# Designing a minibinder against an SsgA family regulator

The target is an SsgA family sporulation and cell division regulator from Streptosporangiaceae. Its binding site combines a largely hydrophobic C-terminal helix with a neighboring patch of loop, strand and helix that carries acidic side chains.

Target sequence: MTSQVRTRLTLWNVDRPEEPIVATAVYSPADPYAMRLSFPGLGEPWTFARALLAEGLEEPVGDGDVRIAPAEAEDWIEIVLFSGQPRECRLFAPRDQVTSFVDRCFRLVPLGREDEWIDWDRQIALIRGVA

Starting minibinder, 74 residues: RRRISSRDFAALRQLMRNYRDGPNPEKRKALLKLLKIFVSDMEAAIEEDPSLEKDYGRIISIFRELIDILEAAQ

Co-folded model of the target and the binder:
């Protein structure tokens, strides 16, 4: 029995349209507000709010160096990494893959129920131990 | 009126992890400021719409305990 949502997202880089990138999107209730997007050959995943991905299905949104928006073509979602930096990377994902992942995440942990998955006594103890 | 978004909670959680992993006075001040904004915004929302007490009451209590801990460390 697993309590994670895991899927592969097919991403297309504007600069390399012939070579799709298959990234892995993971959501776990252990970190109920965030999701991770992992790329082959890179060590560190991108971590950002699951709500950013959900909101980006409907309108342009951003947080730090990540931006998500509906693409010009309605079947695509634009994901921009390193936004505003020289190595900015624009990726396009199929809307249905992103929508399916988002729906599965919110079915696993509904909006407004995220805090129920956080062991707040443990979090308080951890902060107290280093404060 | 204005509700605290899931993105805001994700940002708070990241700041808590950052503080835990490498505590310093600047991070403590930043974490305190964010916690107080959250509590203030949630209390204002409850005052405007009391039905939100069931949504925010528990988390306000938790955040106030965190505030107390961090203030005692200053």
């Amino acid at each position: 029995m697993t309590s994670q949502v895991r899927t592969r997202l097919t991403l297309w880089n504007v600069d390399r349209p012939e070579e799709p990138i298959v990234a892995t999107a993971v959501y776990s209730p252990a970190d109920p507000y965030a999701m991770r997007l992992s790329f082959p050959g890179l060590g560190e995943p991108w971590t950002f709010a699951r709500a950013l991905l959900a909101e980006g299905l409907e309108e342009p949104v951003g947080d730090g160096d990540v931006r998500i928006a509906p693409a010009e073509a309605e079947d695509w979602i634009e994901i921009v990494l390193f936004s505003g930096q020289p190595r900015e990377c624009r990726l396009f994902a199929p809307r249905d893959q992103v929508t399916s992942f988002v729906d599965r995440c919110f079915r696993l942990v509904p909006l407004g129920r995220e805090d129920e998955w956080i062991d707040w006594d443990r979090q308080i103890a951890l902060i107290r131990g280093v404060a | 009126r204005r509700r605290i978004s899931s993105r805001d909670f994700a940002a708070l959680r990241q700041l808590m992890r950052n503080y835990r992993d490498g505590p310093n006075p600047e991070k403590r001040k930043a974490l305190l400021k964010l916690l107080k904004i959250f509590v203030s915004d949630m209390e204002a929302a409850i005052e405007e719409d009391p039905s939100l007490e069931k949504d925010y009451g528990r988390i306000i209590s938790i955040f106030r305990e965190l505030i107390d801990i961090l203030e005692a460390a200053q």

All structures and binding effects described here are computed rather than measured. Each candidate adds mutations to the current lead, the best binder so far, and these are carried forward only if the candidate takes its place.

## 1. p.Met16Leu + p.Leu70Met

In the starting binder, Met16 in helix 1 rests on target Trp120, and Leu70 in helix 3 on target Ile127. Calculations indicate that this pair of mutations disfavors complex formation. No reliable pose emerges to explain why, but both replacements are hydrophobic, so side-chain shape may matter.

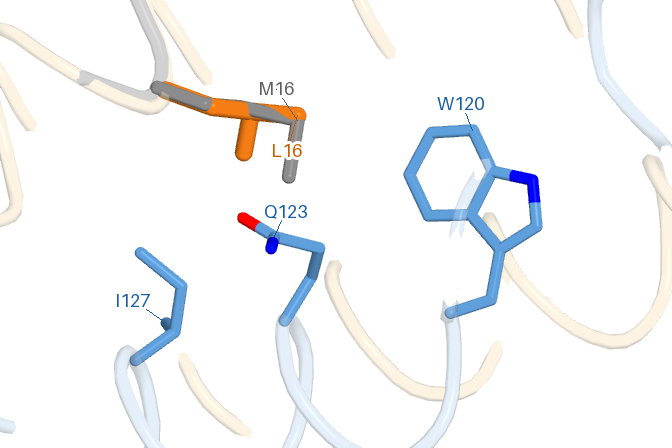
Binder p.Met16Leu, with the old side chain gray, the new one orange, and target Trp120, Gln123 and Ile127 blue. Dashes in these pictures mark polar contacts in a single prediction; the text follows the consensus of the predictions, so the two can differ.

## 2. p.Leu66Arg + p.Ala73Leu

In binder helix 3, Leu66 lies against target Ile124 and Ile127, and Ala73 against target Ala131. The variant is predicted to be strongly affinity-lowering. Its placement is uncertain, though burying a charged arginine between two isoleucines would plausibly be costly.

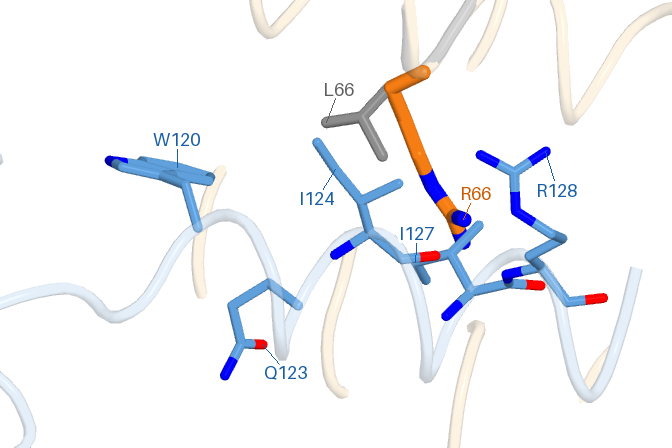
Binder p.Leu66Arg, overlaid on the earlier pose, near target Ile124 and Ile127.

## 3. p.Leu70Trp + p.Ala73Val

Both mutations enlarge residues near the binder's C-terminus, where Leu70 meets target Ile127 and Ala73 meets target Ala131. Following these changes, the complex shows greatly impaired predicted binding. The new contacts cannot be assigned, but there may be too little room for the added bulk.

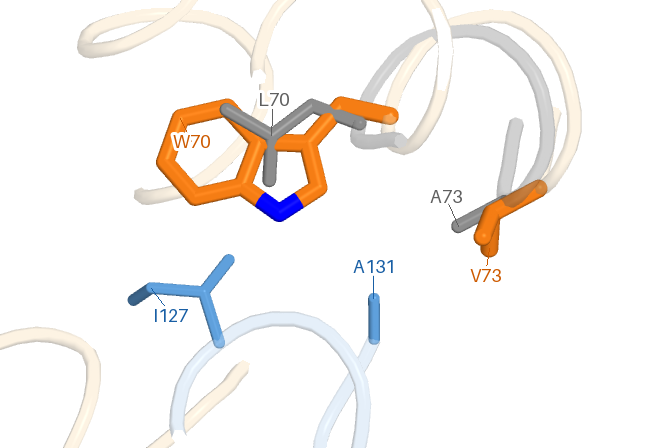
Binder p.Leu70Trp + p.Ala73Val, overlaid on the earlier pose, near target Ile127 and Ala131.

## 4. p.Ser6Gly + p.Arg20Leu

In binder helix 1, Ser6 hydrogen-bonds to target Glu114, and Arg20 leans on target Leu126. If tested, this candidate is expected to come out ahead of the starting design, and it becomes the current lead.

Gly6 gives up the hydrogen bond, while Leu20 reaches both Leu126 and Ile127 of the target. Among other shifts, binder Arg13 gains a hydrogen bond to target Gln123. Leucine probably suits the nonpolar patch better than arginine does, although either mutation could be responsible.

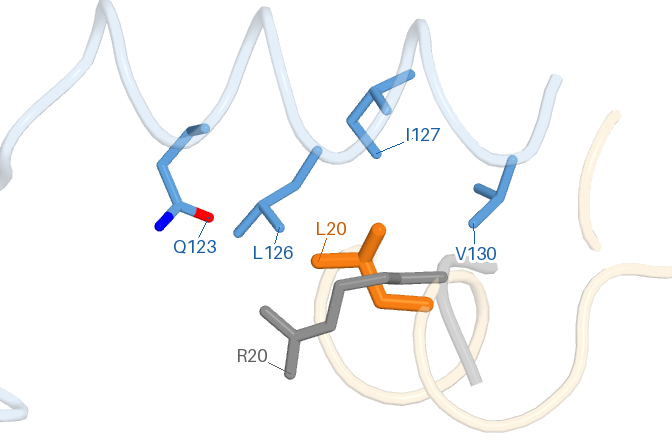
Binder p.Arg20Leu beside target Leu126 and Ile127.

## 5. p.Arg7Asn + p.Pro23Gly

Binder Arg7 stretches across target Ala49, Ala51 and Leu52, forming a salt bridge with target Glu55 and a hydrogen bond to the backbone of target Gly62. Pro23, in a binder loop, touches target Val130. Edited this way, the binder is predicted to bind less strongly.

Asn7 retains only target Ala49, and Gly23 merely grazes target Val130. Lost reach is a likely cause, and glycine may also loosen the loop.

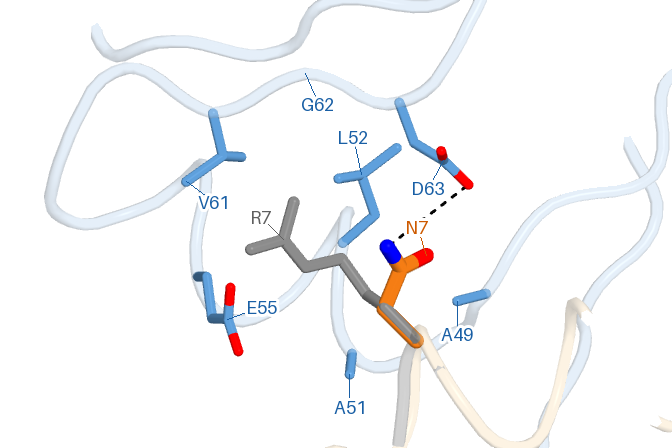
Binder p.Arg7Asn among target Ala49, Leu52, Glu55 and Gly62.

## 6. p.Ile69Leu + p.Leu70Ala

Binder Ile69 contacts target Ile127 and Arg128, and binder Leu70 shares that isoleucine. Against the target, the modelled variant performs far worse than the current lead. No dependable pose is available, but shortening Leu70 may remove useful hydrophobic cover.

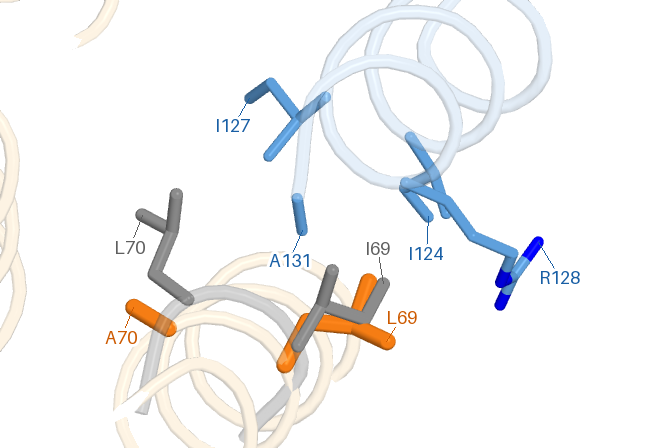
Binder p.Ile69Leu + p.Leu70Ala near target Ile127 and Arg128.

## 7. p.Leu66Tyr + p.Ile69Trp

Aromatic residues replace binder Leu66 and Ile69, which together cover target Ile124, Ile127 and Arg128. Calculations indicate that the pair strongly disfavors complex formation. The bound geometry is unresolved, though large rings could crowd the closely packed helices.

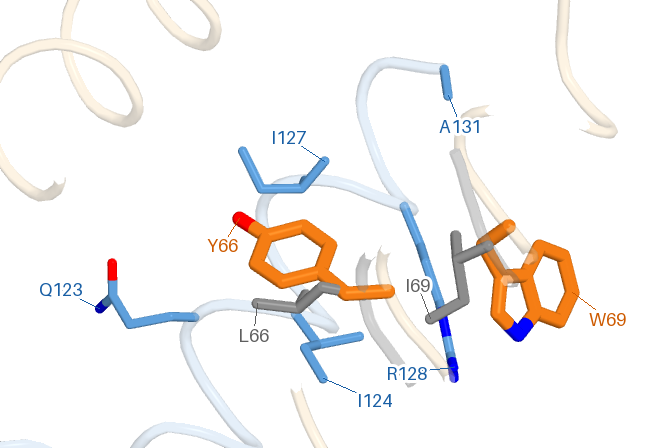
Binder p.Leu66Tyr + p.Ile69Trp near target Ile124, Ile127 and Arg128.

## 8. p.Arg13Met + p.Leu20Ile

Binder Arg13 touches target Ile118 and hydrogen-bonds to target Gln123, while binder Leu20 covers target Leu126 and Ile127. The variant is predicted to be affinity-enhancing and becomes the current lead.

Met13 loses the hydrogen bond but nestles among target Tyr33, Ile118 and Trp120. Ile20 keeps the partners leucine had. A flexible, nonpolar methionine plausibly suits this aromatic cluster, although its effect is not isolated.

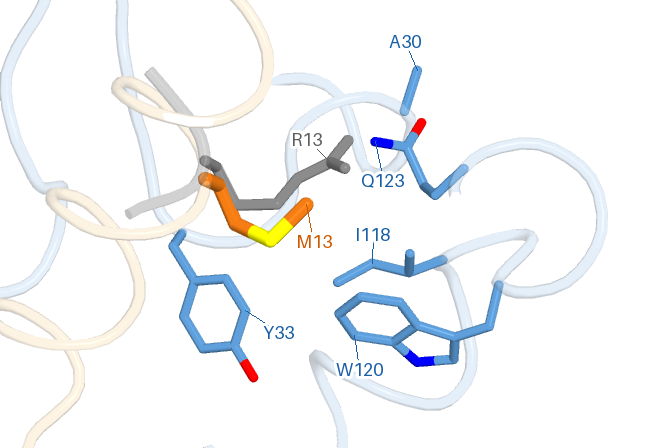
Binder p.Arg13Met among target Tyr33, Ile118, Trp120 and Gln123.

## 9. p.Arg7Met + p.Ile20Asn

This candidate removes the charge of binder Arg7, the partner of target Glu55, and puts a polar residue in place of binder Ile20, beside target Leu126 and Ile127. Following these changes, the complex shows essentially unchanged predicted binding, so the current lead stays.

Met7 lacks arginine's polar bonds but lies along target Ala49, Ala51, Leu52 and Val61. Asn20 keeps only target Leu126. Nonpolar packing by a long side chain may therefore supply much of the value of position 7.

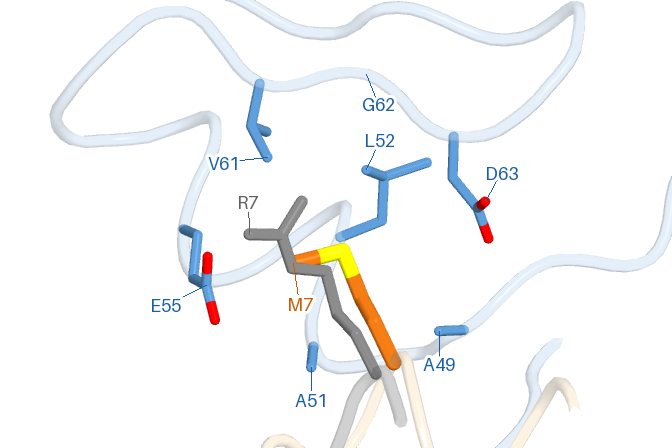
Binder p.Arg7Met among target Ala49, Leu52, Glu55 and Val61.

## 10. p.Ile4Pro + p.Arg58Lys

Ile4, in the binder's opening loop, has no lasting target contact, and Arg58 in helix 3 only brushes target Trp120. If tested, this candidate is expected to finish ahead of the current lead, which it replaces.

Neither new residue steadily touches the target. Binder Tyr19 regains target Ile127, and binder Ile59 moves from target Asp115 to target Trp120. The benefit may be indirect, as contacts at the mutated positions do not explain it.

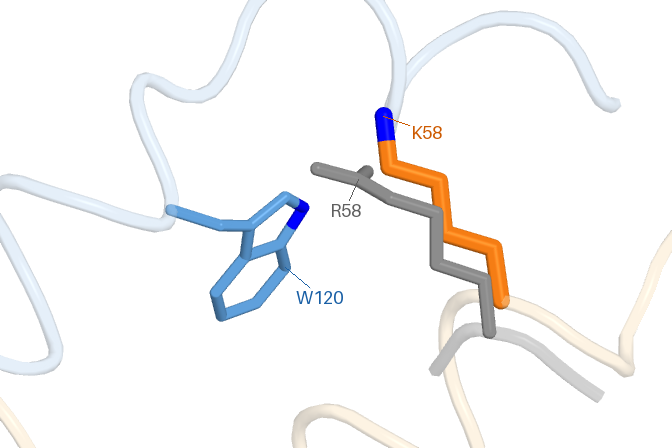
Binder p.Arg58Lys near target Trp120.

## 11. p.Phe63Asp + p.Leu66Pro

Binder Phe63 presses on target Trp120, and binder Leu66 on target Ile124 and Ile127. With these mutations, the binder is predicted to bind far less strongly. Asp63 scarcely reaches the tryptophan, and Pro66 loses target Ile127. A charge on this hydrophobic face and a proline within helix 3 are both likely liabilities.

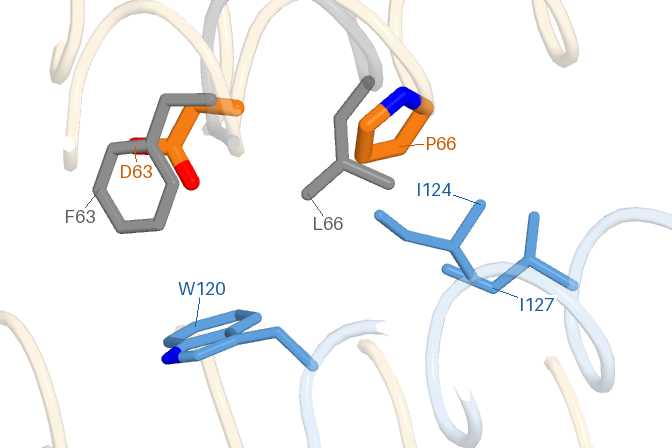
Binder p.Phe63Asp + p.Leu66Pro beside target Trp120, Ile124 and Ile127.

## 12. p.Gly6Asn + p.Arg7Gly

Binder Gly6 skims target Tyr33 and Ala51, while binder Arg7 spans the patch around target Leu52 and Glu55. In the model, this variant performs worse than the current lead. Asn6 adds packing and a hydrogen bond to target Glu114, but Gly7 only grazes target Ala49. Losing the long side chain probably outweighs the gain next door.

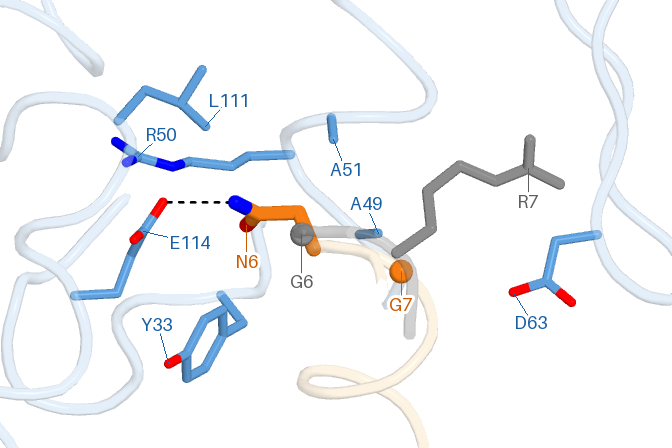
Binder p.Gly6Asn + p.Arg7Gly near target Tyr33, Ala49, Ala51 and Glu114.

## 13. p.Met13Tyr + p.Ala73Asp

Binder Met13 sits among target Tyr33, Ile118 and Trp120, and binder Ala73 meets target Ala131. Calculations indicate that these mutations disfavor complex formation.

Tyr13 misses the tryptophan, Asp73 makes no stable contact, and the salt bridge from binder Arg17 to target Asp31 disappears. A rigid ring may fit less well than methionine, and aspartate may be unsuited to its nonpolar neighbor.

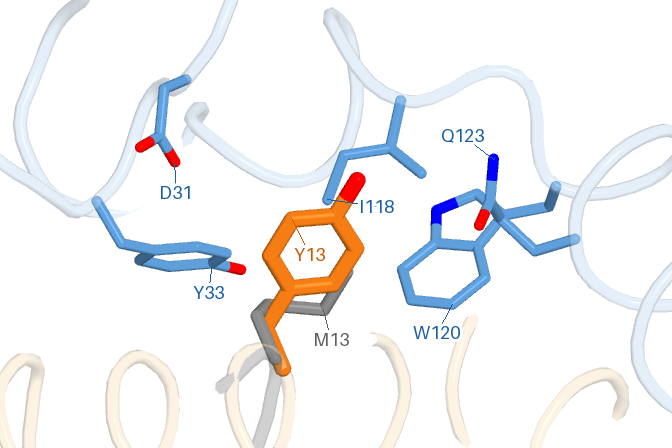
Binder p.Met13Tyr among target Asp31, Tyr33, Ile118 and Trp120.

## 14. p.Arg1Ser + p.Asp55Gln

Neither the binder's terminal Arg1 nor its Asp55 in helix 3 holds a steady target contact. The variant is predicted to be affinity-preserving, and the current lead is retained. Ser1 remains free and Gln55 just brushes target Gly112, consistent with both being peripheral.

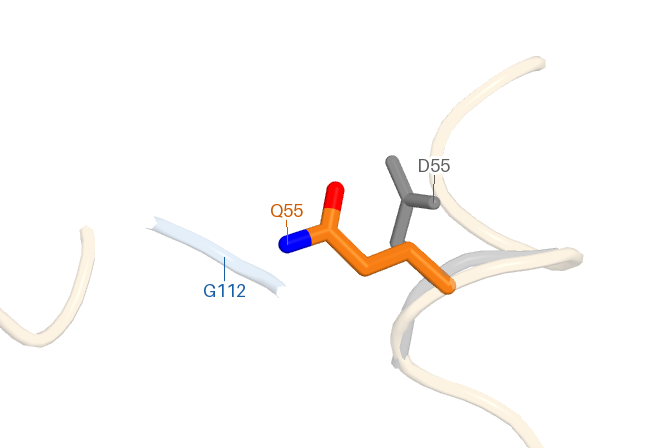
Binder p.Asp55Gln near target Gly112.

## 15. p.Ala10Val + p.Ile62Leu

Binder Ala10 fits against target Tyr33 and Ala49, and binder Ile62 bridges target Trp120 and Ile124. Following these mutations, the modelled complex shows impaired binding.

Val10 adds target Ala34, but binder Arg7 and Met13 each lose some packing, and Leu62 releases target Ile124. Valine may displace its neighbors, while leucine's different branching may fit the target helix less well.

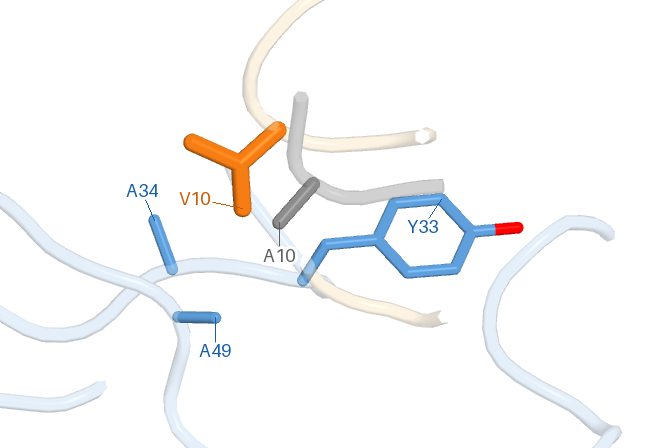
Binder p.Ala10Val beside target Tyr33, Ala34 and Ala49.

## 16. p.Arg17Gln + p.Leu66Gln

Binder Arg17 forms a salt bridge with target Asp31, and binder Leu66 covers target Ile124 and Ile127. If tested, the candidate is expected to fall behind the current lead. Gln17 loses the bridge, while Gln66 still touches both isoleucines. The missing charge pair, the amide against a nonpolar surface, or both could account for the decline.

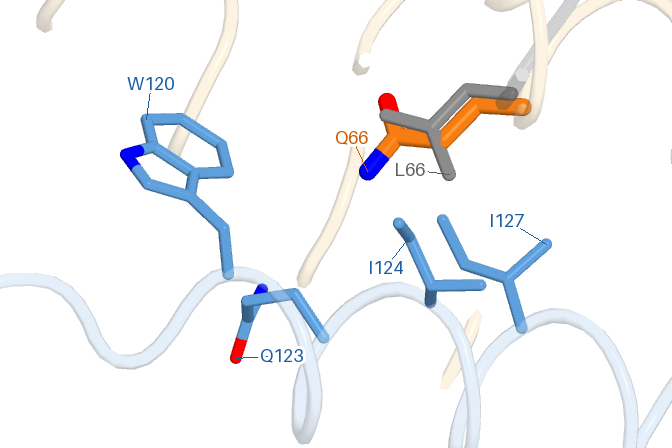
Binder p.Leu66Gln beside target Ile124 and Ile127.

## 17. p.Gln14Met + p.Leu66Ile

Gln14 in binder helix 1 has no regular target partner, whereas binder Leu66 lies on target Ile124 and Ile127. So edited, the binder is predicted to bind about as strongly, and the current lead stands.

Ile66 preserves both contacts, probably because it resembles leucine in size and chemistry. Met14 reaches target Thr47 and Phe48 without an evident net benefit.

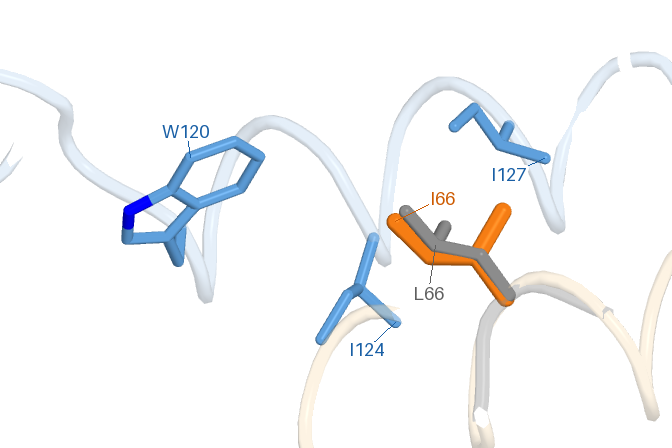
Binder p.Leu66Ile beside target Trp120, Ile124 and Ile127.

## The final design

Candidate 10 is the best overall, with a confidently modelled interface and far better predicted binding than the starting design. It carries p.Ile4Pro + p.Ser6Gly + p.Arg13Met + p.Arg20Ile + p.Arg58Lys.

Final sequence: RRRPSGRDFAALMQLMRNYIDGPNPEKRKALLKLLKIFVSDMEAAIEEDPSLEKDYGKIISIFRELIDILEAAQ

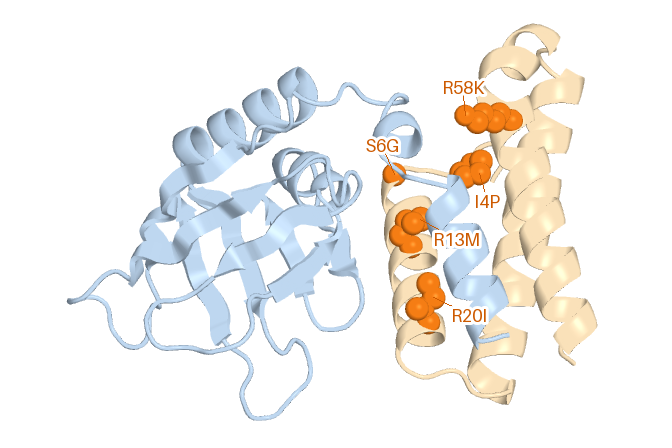
The final complex, with the target pale blue, the binder pale orange, and side chains that differ from the start as orange spheres.

## What this target wants from a binder

The predictions favor a closely fitted hydrophobic face against target Trp120, Ile124, Leu126 and Ile127. Binder helix 1 supplies Met13, Met16, Tyr19 and Ile20, and helix 3 supplies Ile59, Ile62, Phe63, Leu66 and Leu70. Because the mutations come in pairs, individual preferences are inferences. They point to a flexible nonpolar residue at binder position 13, leucine or isoleucine at 66, and small residues at 10 and 73. Position 20 appears to suit an aliphatic side chain, though asparagine is tolerated alongside Met7.

Around this core, the predictions favor a long side chain at binder position 7, either arginine or methionine, and retention of binder Arg17 opposite target Asp31. They argue against shortening positions 7 or 70, placing large aromatics at 66, 69 or 70, and introducing charge or proline into the hydrophobic face of helix 3.